The starting design is a 119-residue nanobody that brings all three of its CDR loops against a mostly helical surface of the target, a polyketide cyclase/dehydrase from Hyphomicrobiales. All structures and binding outcomes described here come from computation, and none has been measured. Residues are numbered sequentially along each chain, not by an antibody scheme.

Target sequence: MTIYKSRIIPVSIDRDWREVYDFASIPENFQRWAAGLGRRFEQSGEEWTAEDPDGRLIRIRFSRPNEFGVLDHIVFIEEKETRNAVRVVPNGTGAEVMFTLLKAPEMKDETFAADAAAVGRDLHALKALLER

Starting nanobody sequence: QVQLQESGGGLVQAGGSLRLSCAASGTDIEFLNMGWYRQAPGKQREWVAGINTIGKTKYADFVKGRFTISRDNAKNTVFLQMNSLKPEDTAVYYCNRYTWYDTTTNGPWGKGTQVTVSS

Here is the predicted structure of the unmutated complex.
């Protein structure tokens, strides 16, 4: 098997796409809309660390700010590495934010569906915050 | 429509201080990187200082610790405290939103506020 099941989870935000990108590309702002960070979200060198709601250590490496709308980041939990591909693009006078979720080979369908729903909730929280 | 109103300029002797203000309307600056620019007669507009949404700041090399950018999101206002002013700081000063990686922006621009530093 050479291609994994995937799902693109989008949100449209009624705010200029560069403003959306500038806000979302700052790691400190991530905790204002992403629910999975539990507590103690702190910078540690080039990475960020937090405890998830279950008390596990999360390490996150964010993409550097860029002109191309790239919000990719790498999440490390218990030696597992997950690369999340995220993009912000223009959509008329606003923005489209797209999260590409890939199903790891060992992942159950119910876990994949739960992850997709969690991403959807986080993206809608970002939308609600930036449209306030 | 975004509108920007700069104020606080004036005539000051070298070594003096001024505090500039930029009141924004038509957008919520809480979600924006904000910056100051200046333009002297016959020169291109140049970036002076920036402040991101979490309060981290950047400064052009010529500032050399003399200026401090700050923001008050509740008042939708950005400030530039300018100390130890020199005649070469004479310019019209503008605020605007900017991208962190590209310090240029094409407007919209306010009228600016004139800073004149006498020797």
């Amino acid at each position: 098997m050479t291609i994994y099941k995937s799902r693109i989870i989008p949100v449209s935000i009624d705010r200029d796409w560069r403003e959306v990108y500038d806000f979302a590309s700052i790691p400190e702002n991530f905790q204002r809309w992403a629910a999975g960070l539990g507590r103690r979200f702190e910078q540690s060198g080039e990475e960020w660390t937090a405890e998830d709601p279950d008390g596990r250590l999360i390490r996150i490496r964010f993409s550097r700010p860029n002109e191309f709308g790239v919000l990719d980041h790498i999440v490390f939990i218990e030696e597992k590495e997950t690369r999340n591909a995220v993009r912000v693009v223009p959509n008329g006078t606003g923005a489209e934010v797209m999260f590409t979720l890939l199903k790891a080979p060992e992942m159950k369908d119910e876990t994949f569906a739960a992850d997709a729903a969690a991403v959807g909730r986080d993206l809608h929280a970002l939308k609600a915050l930036l449209e306030r | 429509q975004v509108q920007l109103q700069e104020s606080g300029g004036g005539l000051v002797q070298a070594g003096g201080s001024l505090r500039l203000s930029c009141a924004a309307s038509g957008t919520d600056i809480e979600f924006l990187n904000m910056g100051w620019y200046r333009q002297a007669p016959g020169k291109q507009r140049e970036w002076v200082a920036g402040i991101n949404t979490i309060g981290k700041t950047k400064y052009a090399d010529f500032v050399k610790g003399r200026f401090t950018i700050s923001r008050d999101n509740a008042k939708n206002t950005v400030f530039l405290q300018m100390n130890s002013l020199k005649p070469e700081d004479t310019a019209v000063y503008y605020c605007n939103r900017y991208t962190w990686y590209d310090t240029t922006t094409n407007g919209p621009w306010g009228k600016g506020t004139q800073v004149t530093v006498s020797s």

In CDR1, the binder's E30 forms salt bridges with the target's R32 and R132, F31 rests against target R15, F23, L129 and L130, and L32 lies on target E19. In CDR2, N52 and I54 meet target I26, I54 also touches target E28, T53 hydrogen-bonds to target N29, and K56 pairs with target E28. In CDR3, R97 forms a salt bridge with target E19, while Y101 lies along the target loop at P65 and N66. Every replacement below is in the binder, and each mutant is made from and compared with the reference, the best design up to that point.

With L32P, the predicted hold of the binder on the target loosens. The CDR1 leucine lies against target E19, whereas the proline mutant cannot be placed on the target with confidence. Proline restricts the backbone and has no amide hydrogen, so it may distort a loop that also carries E30 and F31. Leucine stays.

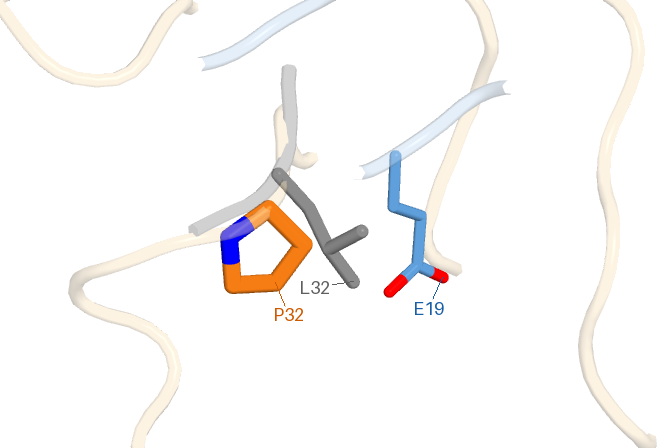
L32P beside target E19, with the old side chain in gray, the new one in orange and target residues in blue. Here and below, any dashes link polar atoms that lie close in one sampled model; the discussion ignores those that don't recur across predictions.

Next to the reference, the R97D/Y98E/Y101N mutant is predicted to bind far worse. These CDR3 replacements remove the arginine paired with target E19, a tyrosine grazing target D22 and the tyrosine on target P65 and N66, and no reliable pose emerges. Bringing carboxylates toward an acidic patch plausibly causes repulsion, although the individual effects cannot be separated. The mutant is discarded.

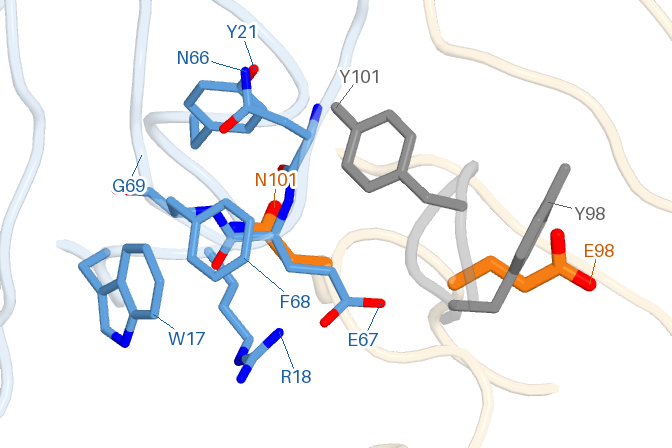
Y101N and Y98E laid onto the earlier design's pose, near target residues including R18, Y21, N66 and E67.

Following N106Y, the modelled complex is more stable. The asparagine in CDR3 makes no lasting contact, but tyrosine reaches the target's helical R18 and E19. Its broad ring probably covers the nonpolar stems of these charged side chains, extending the interface. Y106 joins the reference.

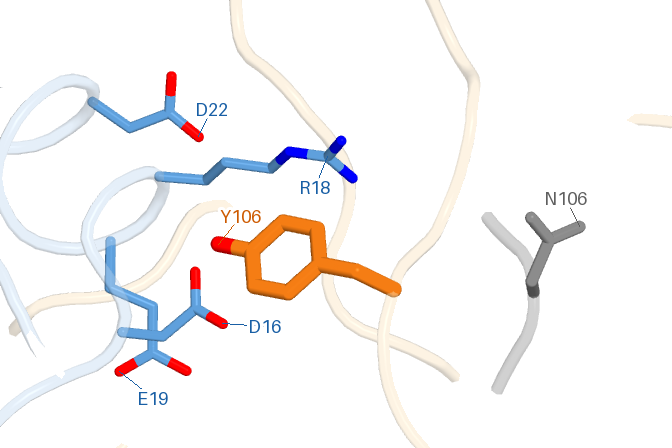
N106Y with target D16, R18, E19 and D22, the old binder laid onto the new pose.

Swapped into the reference, Y101I does little to alter predicted binding. Isoleucine keeps the contacts with target P65 and N66 and gives up the one tyrosine now makes with E67. A substantial nonpolar side chain appears sufficient on this loop, even without a ring. With nothing gained, tyrosine remains.

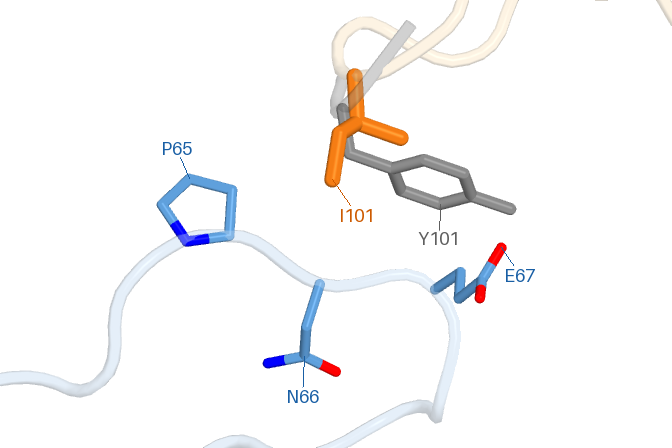
Y101I beside target P65, N66 and E67.

The N52Q mutant is computed to be neither clearly stronger nor weaker than the reference. Both amides in this CDR2 position touch target I26, so the extra methylene seems to be accommodated. A hydrogen bond appears elsewhere, between binder T27 and target R15, without evident benefit. The replacement is not retained.

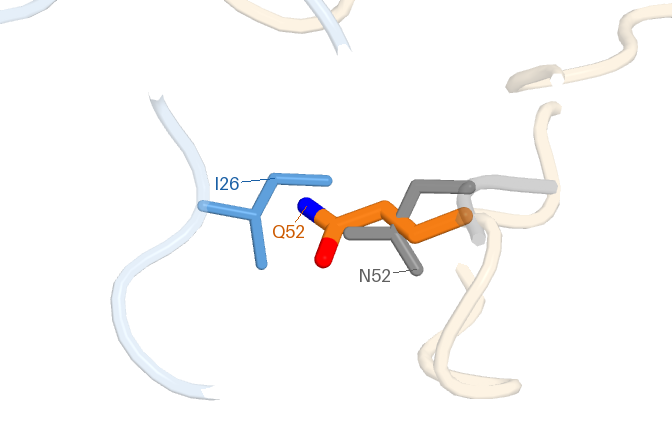
N52Q beside target I26.

With T53S, the predicted hold on the target tightens. Serine makes the same hydrogen bond from CDR2 to target N29 as threonine, so the contacts do not explain the gain. One possibility is that the hydroxyl settles more easily without the neighbouring methyl group. S53 is carried forward.

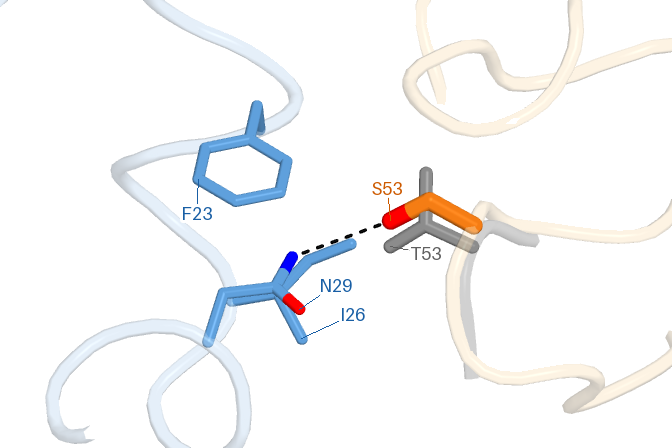
T53S with target F23, I26 and N29.

Compared with the reference, the L32W/I54F/R97Y/Y106D mutant binds far worse in the model. Its position on the target is uncertain. Larger rings replace the side chains on target E19 and on I26 and E28, the salt bridge from R97 to target E19 is forfeited, and an acid replaces the tyrosine on target R18 and E19. Crowding and charge mismatch could both contribute, and none of the replacements is kept.

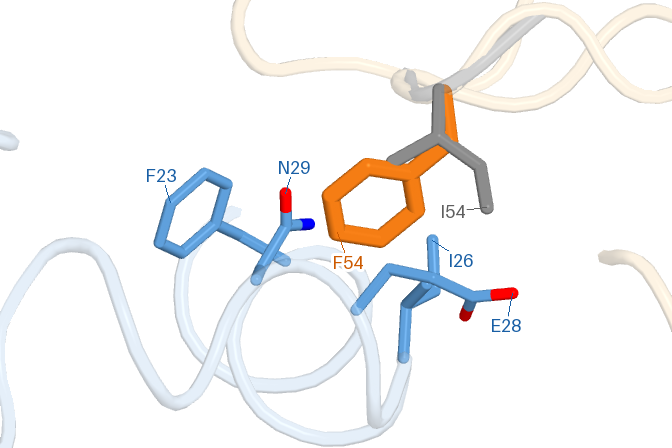
I54F laid onto the earlier design's pose, with target F23, I26, E28 and N29.

Following Y98F, the predicted complex is about equally stable. Either ring only brushes target D22, which suggests that the hydroxyl of this CDR3 tyrosine adds little at the interface. The reference is unchanged.

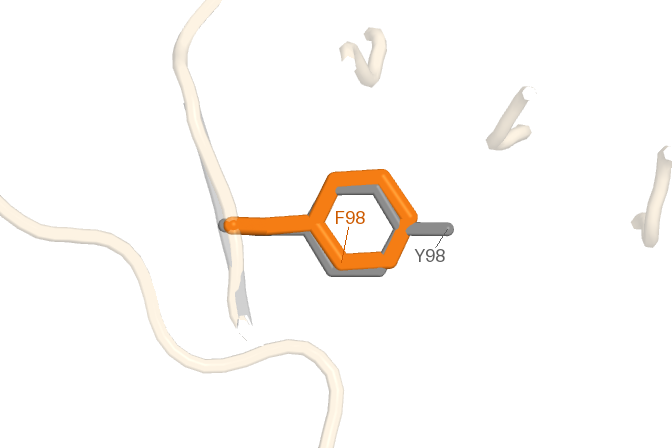
Y98F, with no target residue close enough to be drawn.

Introduced into the reference, I54A/K58I/Y98M boosts predicted binding. In CDR2, A54 still touches target E28 but no longer reaches I26, which binder W100 now contacts. Position 58 has no steady partner before or after, and methionine at 98 remains marginal to target D22. A smaller residue at 54 may let the loops settle differently around I26, but no single replacement can be credited. All three are carried forward.

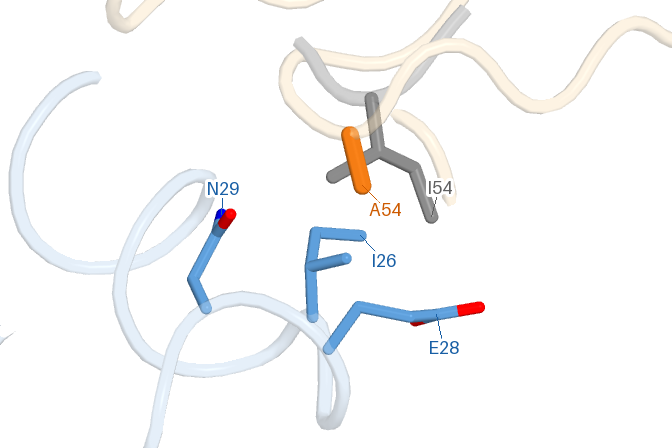
I54A with target I26, E28 and N29.

The F31V/N52Y mutant is expected to be a much weaker binder than the reference. Phenylalanine at 31 spans the target's hydrophobic F23, L129 and L130, whereas valine misses L129. Tyrosine at 52 still touches target I26, and binder W100 picks up contacts with target D22 and P65. Valine may underfill its patch, or tyrosine may be too bulky for its site. The pair is dropped.

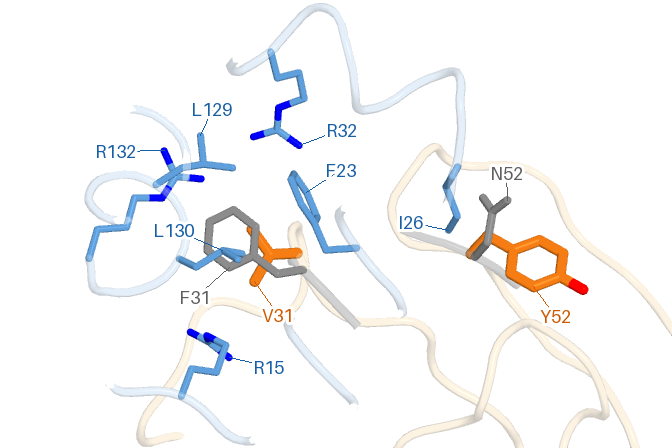
F31V and N52Y with target residues including F23, I26, L129 and L130.

With E30R, the modelled hold on the target loosens greatly. The glutamate's salt bridges with target R32 and R132 give way to a positive charge close to R132. Contacts also vanish between binder N52 and target I26 and between binder Y101 and target N66. Turning attraction into repulsion apparently unsettles the interface well beyond CDR1, and E30 stays.

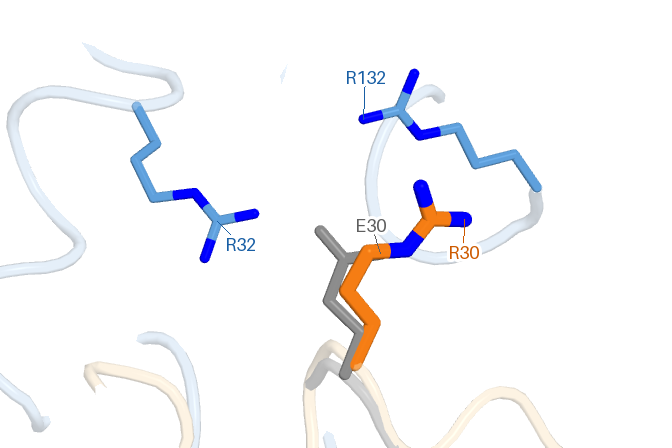
E30R with target R32 and R132.

Next to the reference, the S53Y mutant is predicted to bind far worse. Serine hydrogen-bonds to target N29, while tyrosine leaves the binder without a dependable pose. Together with the preference for serine over threonine, this suggests a tight site with room for a hydroxyl but not a ring. Serine is retained.

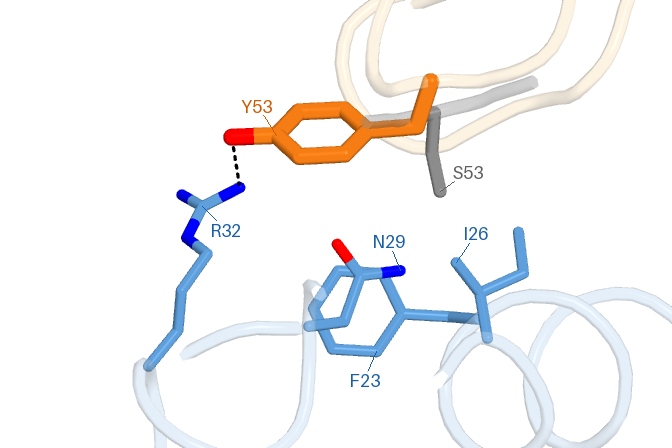
S53Y with target F23, I26, N29 and R32.

Following D28S, the computed stability of the complex is much the same. The CDR1 aspartate only skims target R15 and R132, and serine keeps a faint contact with R15 alone. In this reference the charge seems too peripheral to matter much. D28 remains.

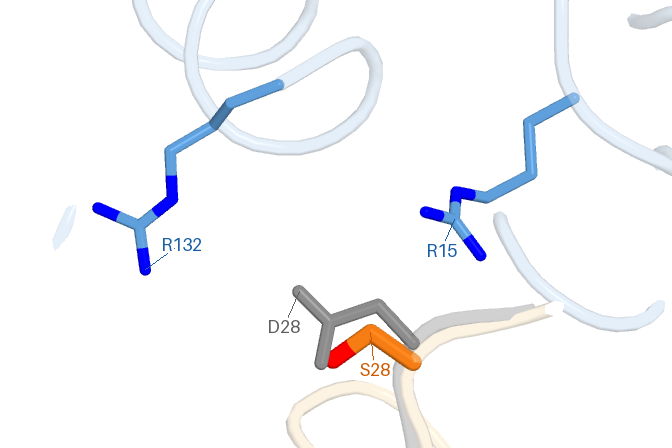
D28S with target R15 and R132.

Swapped into the reference, F31L/L32T/T99R/T104S improves predicted binding. L31 preserves the contacts with target F23, L129 and L130 and adds R132, while T32 turns a nonpolar contact with target E19 into a hydrogen bond. In CDR3, where T99 hardly reaches target D22, arginine forms a salt bridge with it and lies against target R18. Position 104 stays clear of the target. Elsewhere, binder Y106 gains target D16 and binder W100 loses target I26. Better polar partners for E19 and D22 are a plausible cause, though none is tested alone. The whole set enters the reference.

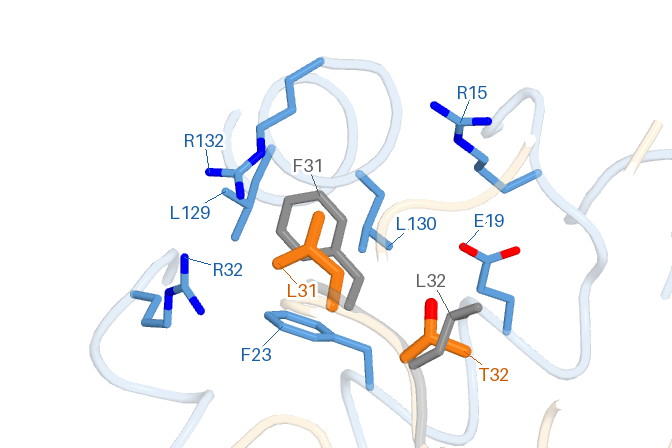
F31L and L32T with target residues including E19, F23, L129, L130 and R132.

The R99K/Y101Q mutant is predicted to be a weaker binder than the reference. Lysine pairs with target E67 instead of D22 and brings its charge near target R18. Glutamine touches target P65 and hydrogen-bonds to the N66 backbone, but loses the tyrosine's contact and hydrogen bond with E67. Binder T27 and T32 lose their hydrogen bonds to target E19, and Y106 leaves target D16. New contacts, from T32 to target R15, S53 to target F23 and Y106 to target D22, apparently fail to compensate. R99 and Y101 are kept.

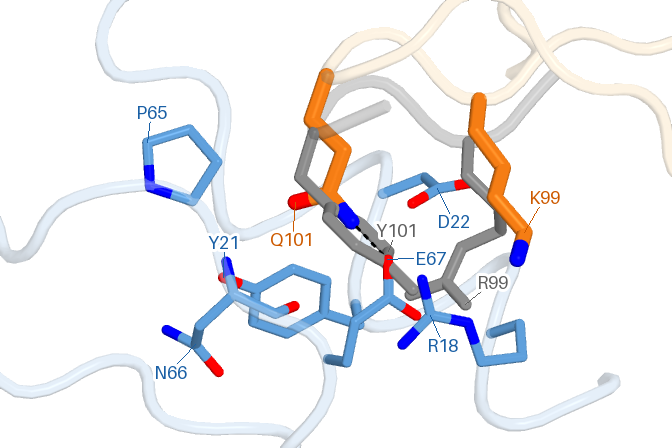
Y101Q and R99K with target residues including R18, D22, P65, N66 and E67.

With N52D/W100G, the predicted hold on the target tightens. Aspartate touches target I26 as asparagine does. In CDR3, the tryptophan's contact with target P65 is exchanged for a hydrogen bond from the glycine backbone to target D22. Glycine's small size and flexibility may let the loop approach the helix more closely, although the aspartate could also contribute. Both are carried forward.

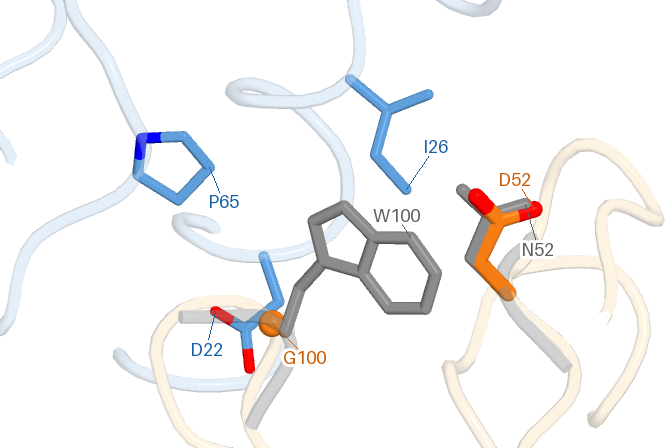
W100G and N52D with target D22, I26 and P65.

Relative to the reference, the Y101T mutant binds worse in the model. Threonine still touches target P65, N66 and E67 and hydrogen-bonds to E67, but binder D102 now lies close to that same acid. Since isoleucine is tolerated here in an earlier reference, the loss may reflect less nonpolar surface, together with this new repulsion. Tyrosine stays.

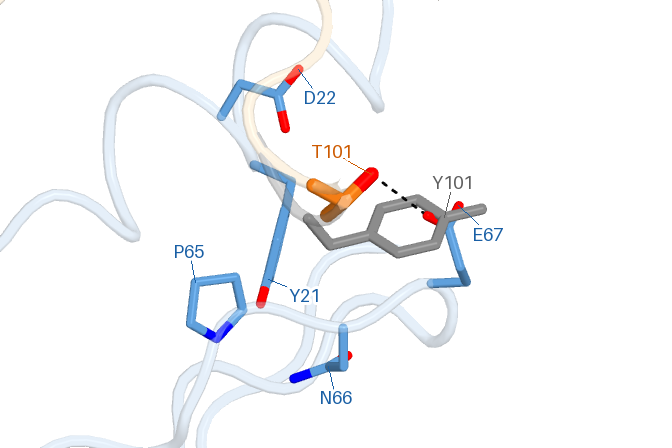
Y101T with target Y21, D22, P65, N66 and E67.

Following D28I/D52N/G100W, the predicted complex is less stable. D28 by now forms a salt bridge with target R132, which isoleucine reduces to a simple contact, and binder L31 loses touch with R132. Asparagine at 52 still meets target I26. The restored tryptophan only grazes target D22, I26 and P65, and the backbone hydrogen bond to D22 is gone. Undoing a favourable pair of replacements may account for the decline, so the share of D28I is unknown. The reference stands.

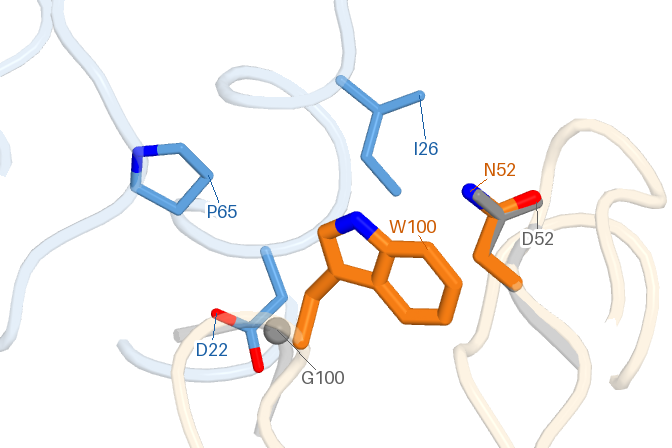
G100W and D52N with target D22, I26 and P65.

The best design overall is therefore the one carrying F31L/L32T/N52D/T53S/I54A/K58I/Y98M/T99R/W100G/T104S/N106Y. It is predicted to bind far better than the starting nanobody, with a confidently modelled interface.

Final nanobody sequence: QVQLQESGGGLVQAGGSLRLSCAASGTDIELTNMGWYRQAPGKQREWVAGIDSAGKTIYADFVKGRFTISRDNAKNTVFLQMNSLKPEDTAVYYCNRMRGYDTSTYGPWGKGTQVTVSS

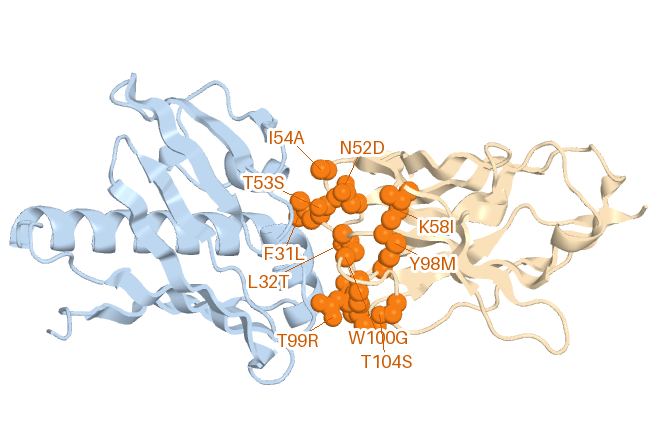
The whole final complex, with the target in pale blue, the binder in pale orange and the side chains that differ from the start as orange spheres.

Against this target, the predictions favor a binder that matches each charged patch. The target's R32 and R132 call for an acid at binder position 30, supported by D28. Its acidic E19 and D22 are met by arginines at 97 and 99 and by hydrogen bonds from T27 and the G100 backbone, while target E28 pairs with K56. Between these polar contacts, the models favor leucine or phenylalanine at 31 on target F23, L129 and L130, a tyrosine at 106 over R18 and E19, and tyrosine or a substantial nonpolar residue at 101 on the P65 to E67 loop. CDR2 does well with compact side chains, namely serine at 53 for target N29, flanked by D52 and A54.

The clearest things to avoid are a positive charge at 30, proline at 32, a large ring at 53 and a small polar residue at 101. Acids at 97, 98 or 106, rings at 52 or 54 and valine at 31 also accompany large predicted losses, but only in combined mutants, so their individual costs remain uncertain.